Client: The target is a YmaF family protein from a Bacillota bacterium. What is the site like?

Consultant: It consists mostly of beta strands, with some loop residues. All structures and outcomes here are computed rather than measured.

Client: The target sequence is: MREKYTKHVHAYGTRVSFVRDHDHLMLGVSGTPRPLSGNDHDHMISGRTTFDAGHFHTYSVSTGPSVRIWHTQHIHYYEGETDVALEHKHSFADNTERAPYDTSPYDTSYD

The starting nanobody is: QVQLAETGGGLVQPGGARTLSCAASESIFDFFRLGWYRQAPGKPRELVAEINRIGGASYGDSLKGRFTISRDNAANTVNLQMNNLAPEDTALYYCNAGRIIAYEFHSYWGQGTQVTVSS

Predicted structure:
Amino acid sequence: MREKYTKHVHAYGTRVSFVRDHDHLMLGVSGTPRPLSGNDHDHMISGRTTFDAGHFHTYSVSTGPSVRIWHTQHIHYYEGETDVALEHKHSFADNTERAPYDTSPYDTSYD
Amino acid sequence: QVQLAETGGGLVQPGGARTLSCAASESIFDFFRLGWYRQAPGKPRELVAEINRIGGASYGDSLKGRFTISRDNAANTVNLQMNNLAPEDTALYYCNAGRIIAYEFHSYWGQGTQVTVSS
């Protein structure tokens, strides 16, 4: 089975839940597309939060499938919890920034 | 009842500036993607700008860096500063809020506010 994906990523930025009188930001760029059924895809969102209140947390989640928002542009939903640091964690839920649907000369040639 | 209300449209001379404002209910403002679209007569609606919860913005390709989107969290408004306006910017400008629910993008639109740049 030959799978062709136009490589792309999504920027993301969100604020985690307010816990123990503080929060953090999650900022970054997703991994490249991972295949799902029906020629769809998701991404990994992983990294470290900003350093606030003397610490940071790590996070690693899969997004949901792609969702078209306008013409050829799409986004992904993501949610989860950070890892535990200093005996607590934070929750988060948001959408990625937009990216175009995969189009490439190879995709149009093969599929 | 009304979830998105645009203000700030009107007639402007070429080279002028204008700020559009979109008031959103708290339930929309805090949780939805917010943005501005426009539609000129006889043309398809196009993205102008959008902004996320932490202030990250992106813009449609046709704006030539003349427009700036911002959010005012105290007023629950999303604002579009438009500079160096030209006749091709004449359009009905719509505020939009959208969110993914059950793998589908759901959105709400304002009624629109007209910007007319005299030639």

How do they meet?

Consultant: The binder's CDR1 and CDR2 pair charges with target D94, E97 and R98. CDR3 covers target V67, I69 and I75, while framework residues surround target W70.

Client: What does the first round, binder substitution G56L, do?

Consultant: Predicted affinity rises, making this the baseline. The CDR2 glycine has no lasting contact, whereas leucine rests against target E97, probably adding buried surface. Binder N52 also gains a hydrogen bond to the target's G13 backbone.

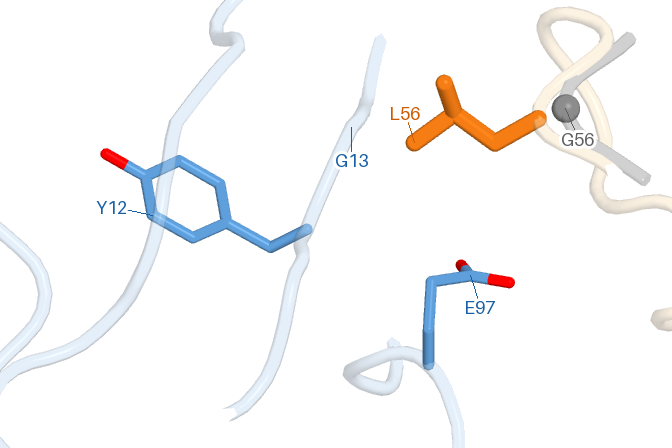
G56L beside target Y12, G13 and E97, with the old residue gray, the new one orange and the target's residues blue. Here and below, any dashes link polar atoms that lie close in one sampled model; the discussion ignores those that don't recur across predictions.

Client: And I100V/F105L in CDR3?

Consultant: The pair outperforms in silico and is carried forward. Valine keeps target V67, I75 and a backbone hydrogen bond to N95, but gives up packing against H76, Y77 and N95. Leucine retains target I69 and releases I75. Smaller side chains may settle more easily, though lost contacts alone don't explain the gain.

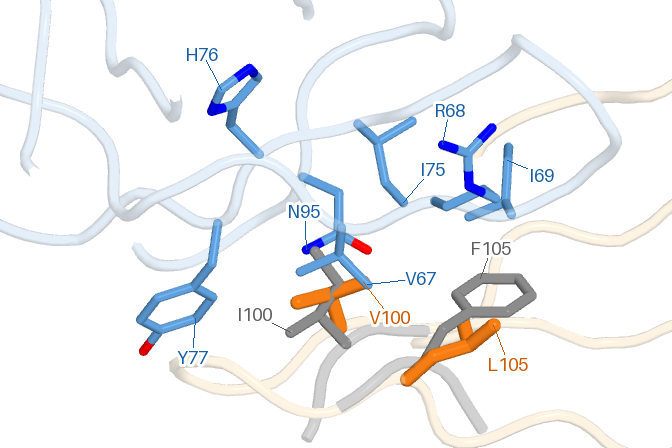
I100V/F105L near target V67, I69, I75 and N95.

Client: What about R53Q/L56I?

Consultant: Predicted affinity falls, so the baseline stands. Binder R53 forms a salt bridge with target D94 and hydrogen bonds to T14 and the R15 backbone; neutral glutamine only grazes D94. Isoleucine keeps target E97 and adds G13. Losing arginine's polar contacts is the likelier cause, but neither substitution is isolated.

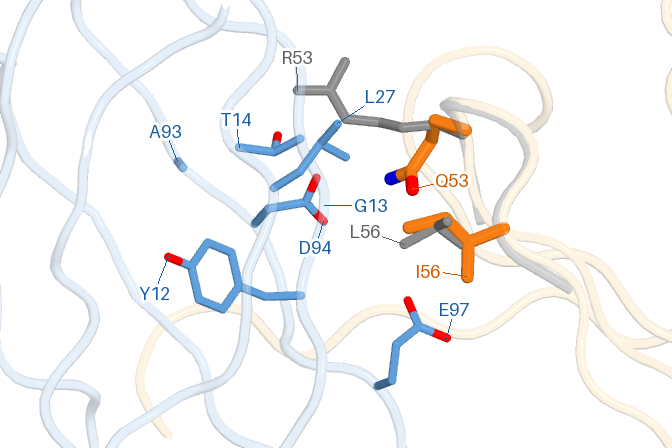
R53Q/L56I with target G13, T14, D94 and E97.

Client: How does N52M/R53N fare?

Consultant: It comes out far behind in the prediction. Methionine lies against target E97 but cannot reproduce asparagine's hydrogen bonds to E97 and the G13 backbone. The shorter N53 merely brushes target G13 and D94. Binder R33 also loses its salt bridge to target E97, and new packing between binder V100 and target Y77 apparently cannot offset the disrupted network.

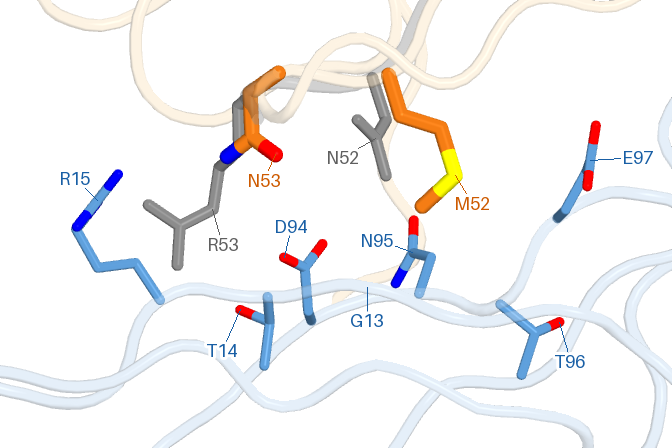
N52M/R53N beside target G13, T14, D94 and E97.

Client: What happens with I54V/V100L?

Consultant: It underperforms in silico. In CDR2, valine keeps target G13 and T14 and adds L25. Leucine extends position 100's packing to target H76, Y77 and N95, and binder L56 picks up target Y12. These gains don't explain the decline; touching more residues need not mean fitting better.

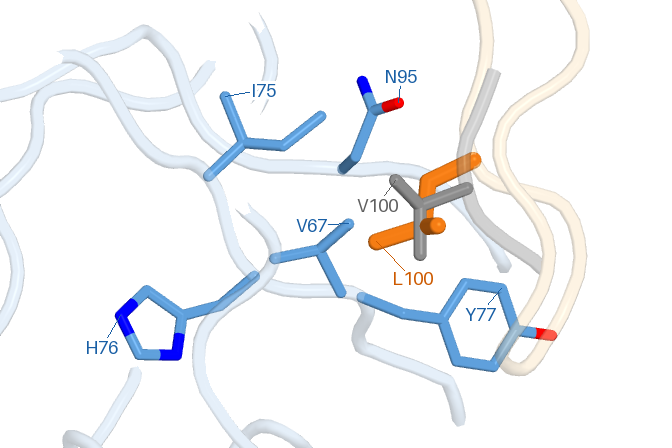
V100L among target V67, I75, H76, Y77 and N95.

Client: And N52E/R53K?

Consultant: Predicted affinity falls sharply. The baseline's bonds to target G13, T14, R15, D94 and E97 give way to a complex that cannot be placed reliably. Glutamate might repel target E97, and lysine, though positive, lacks arginine's broad hydrogen-bonding group.

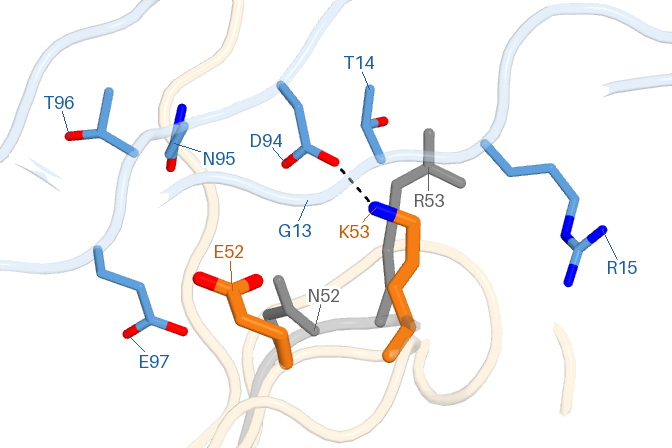
N52E/R53K near target G13, T14, D94 and E97.

Client: What does R33Q/V100F do?

Consultant: It is predicted to diminish binding greatly, leaving no dependable pose. In CDR1, R33 supplies a salt bridge to target E97 and a hydrogen bond to the T96 backbone. Glutamine removes the charge, while phenylalanine may crowd target V67 and I75. Either could be responsible.

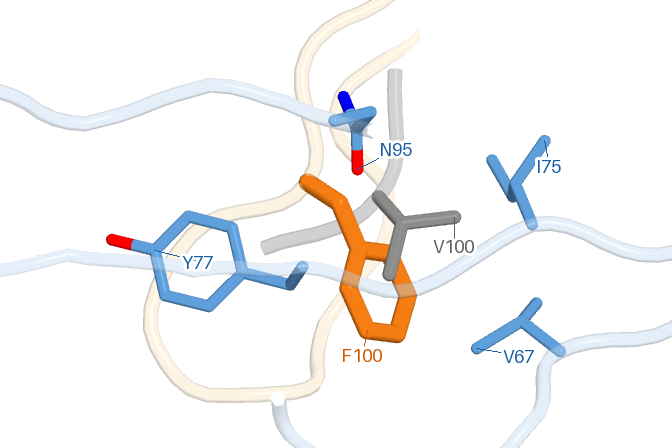
V100F with target V67, I75, Y77 and N95.

Client: How about A102N?

Consultant: Predicted affinity is essentially unchanged, so alanine stays. This CDR3 residue only skims target Y77, and asparagine finds no stable partner, so there seems little to lose.

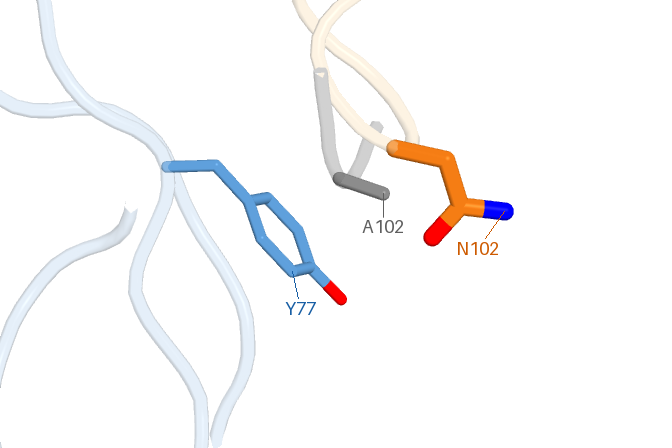
A102N beside target Y77.

Client: And I54S/V100A?

Consultant: That pair underperforms badly in silico, and its binding geometry is uncertain. Serine removes the hydrocarbon covering target G13 and T14, while alanine offers less to V67 and I75. Both plausibly weaken packing, but this round cannot separate them.

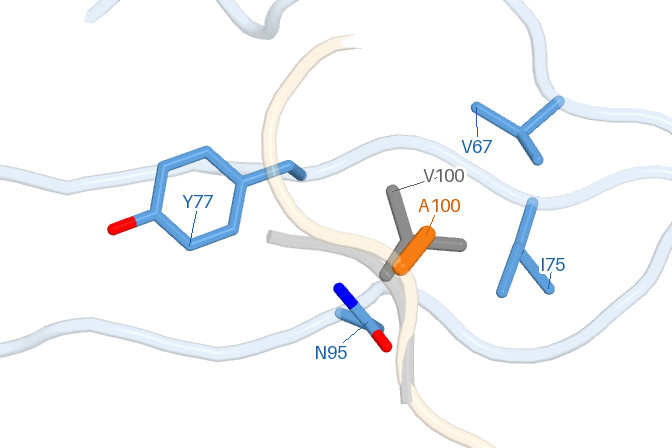
V100A near target V67, I75, Y77 and N95.

Client: What comes of Y103V/L105W?

Consultant: It comes out about level in the prediction and is not adopted. Valine meets target P65 as tyrosine does, and tryptophan keeps target I69 while adding I75. These CDR3 positions appear tolerant of size changes, although opposing effects could cancel.

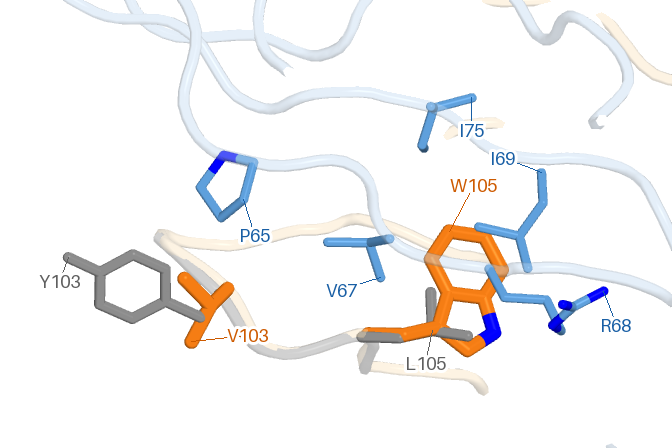
Y103V/L105W with target P65, I69 and I75.

Client: What about I54L/A102G?

Consultant: Predicted affinity falls. Leucine still covers target G13 and T14, and glycine, like alanine, hardly reaches target Y77. However, binder N52 loses its hydrogen bond to target G13, and binder L47 leaves target R98. Different branching at 54 may shift CDR2, or glycine may loosen CDR3.

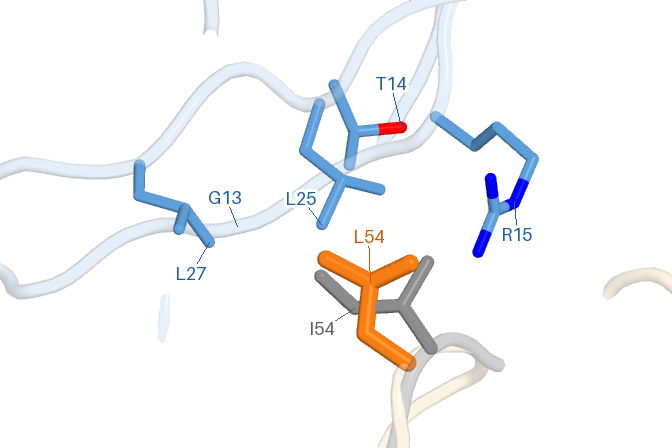
I54L beside target G13, T14, R15, L25 and L27.

Client: How does I101L compare?

Consultant: It performs much like the baseline in silico, so isoleucine remains. Leucine turns a glancing CDR3 contact with target Y77 into packing, but binder R99 loses its hydrogen bond to the target's A93 backbone, perhaps an even trade.

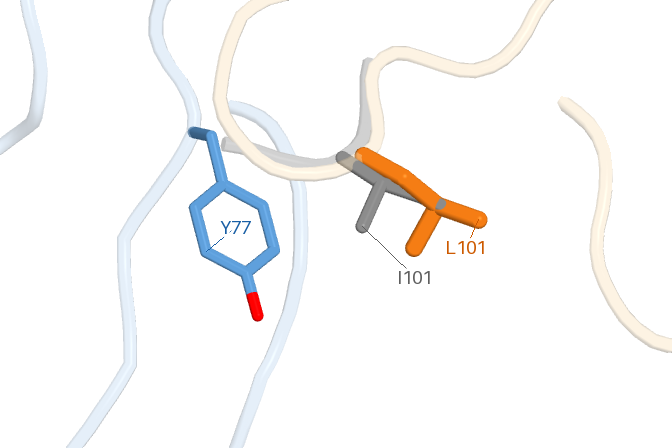
I101L near target Y77.

Client: And I101F?

Consultant: Predicted affinity holds roughly steady, and the baseline stays. Phenylalanine touches target Y77 as lightly as isoleucine does, suggesting that a ring here is poorly placed to stack against it.

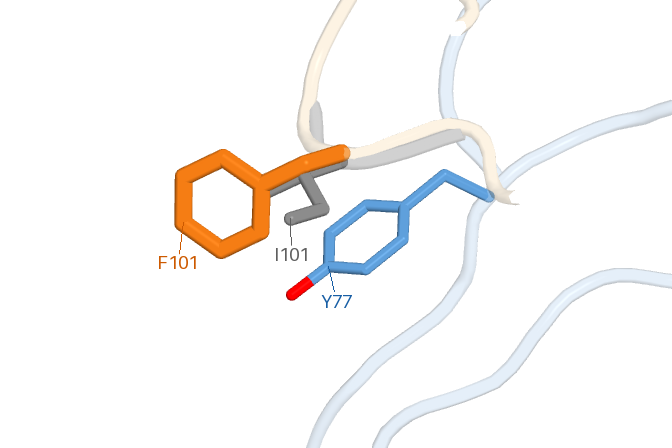
I101F with target Y77.

Client: What does I54S do alone?

Consultant: Predicted affinity falls steeply. With serine replacing the isoleucine that lies over target G13 and T14, no reliable pose emerges. Glycine leaves the target's strand surface open, and a small polar residue probably cannot cover it. This substitution could account for the I54S/V100A result, leaving V100A's own effect unknown.

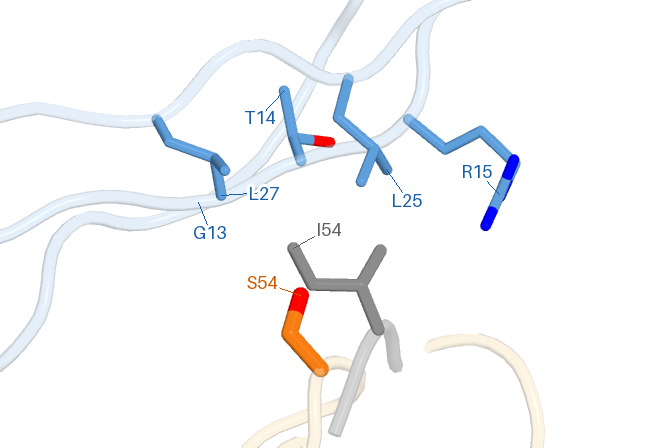
I54S near target G13, T14, R15, L25 and L27.

Client: What about G98K/A102F?

Consultant: The pair is predicted to boost binding and becomes the baseline. Binder G98 has no consistent contact, but lysine leans on target I69, presumably through its hydrocarbon stem. Phenylalanine sits against target Y77, which alanine scarcely reaches. This CDR3 packing seems to outweigh losing binder L47's contact with target R98 and binder R99's hydrogen bond to target A93. Neither substitution can take sole credit.

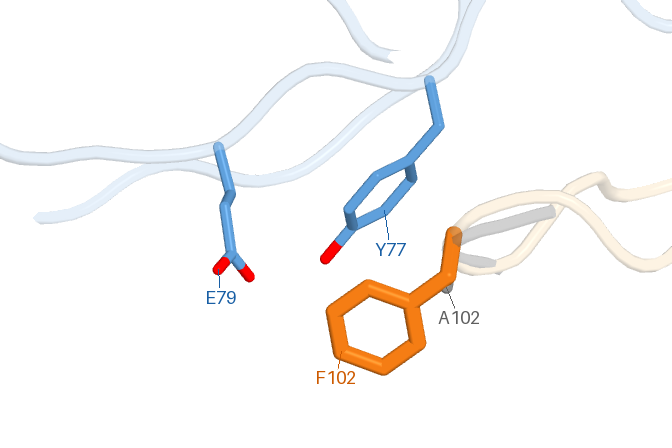
A102F beside target Y77 and E79.

Client: And I54F?

Consultant: It comes out far behind in the prediction. Isoleucine spans target G13, T14 and R15 in this baseline, whereas phenylalanine retains only G13. Binder N52 loses its hydrogen bond to that glycine, and easing the like-charge approach of binder E50 to target E97 evidently doesn't compensate. The ring is probably too bulky here.

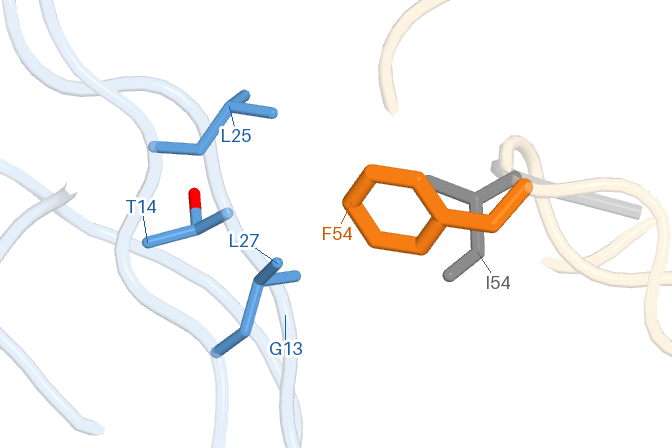
I54F with target G13, T14, L25 and L27, the old binder superimposed on the new pose.

Client: Which design is best overall?

Consultant: The one carrying G56L/G98K/I100V/A102F/F105L, which far outperforms the start in silico and has a confidently modelled interface.

Its sequence is: QVQLAETGGGLVQPGGARTLSCAASESIFDFFRLGWYRQAPGKPRELVAEINRIGLASYGDSLKGRFTISRDNAANTVNLQMNNLAPEDTALYYCNAKRVIFYELHSYWGQGTQVTVSS

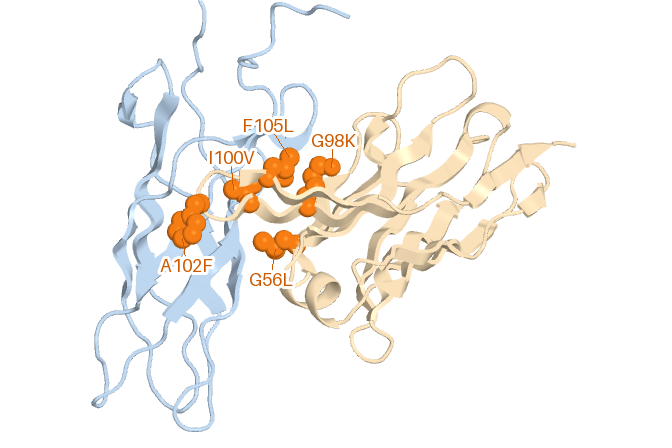
The whole final complex, with the target pale blue, the binder pale orange and side chains differing from the start as orange spheres.

Client: What does this target want from a binder?

Consultant: The predictions favor a polar network beside well-fitted hydrophobic packing. Positive binder R33 and R53 pair with target E97 and D94, neutral binder N52 hydrogen-bonds to target G13 and E97, and binder E50 pairs with target R98. Isoleucine is preferred at 54, over target G13 and T14, and leucine at 56, against target E97.

In CDR3, they favor compact V100 against target V67 and I75, K98 and L105 against target I69, and aromatic F102 against target Y77, though that evidence comes from paired substitutions. Binder 101 and 103 look more permissive. Framework Y37, R45 and W109 enclose target W70, with alternatives untested.

The predictions argue against removing the charges at binder 33 and 53, placing an acidic or nonpolar residue at 52, enlarging 100 and, most directly, putting a small polar residue or a bulky ring at 54.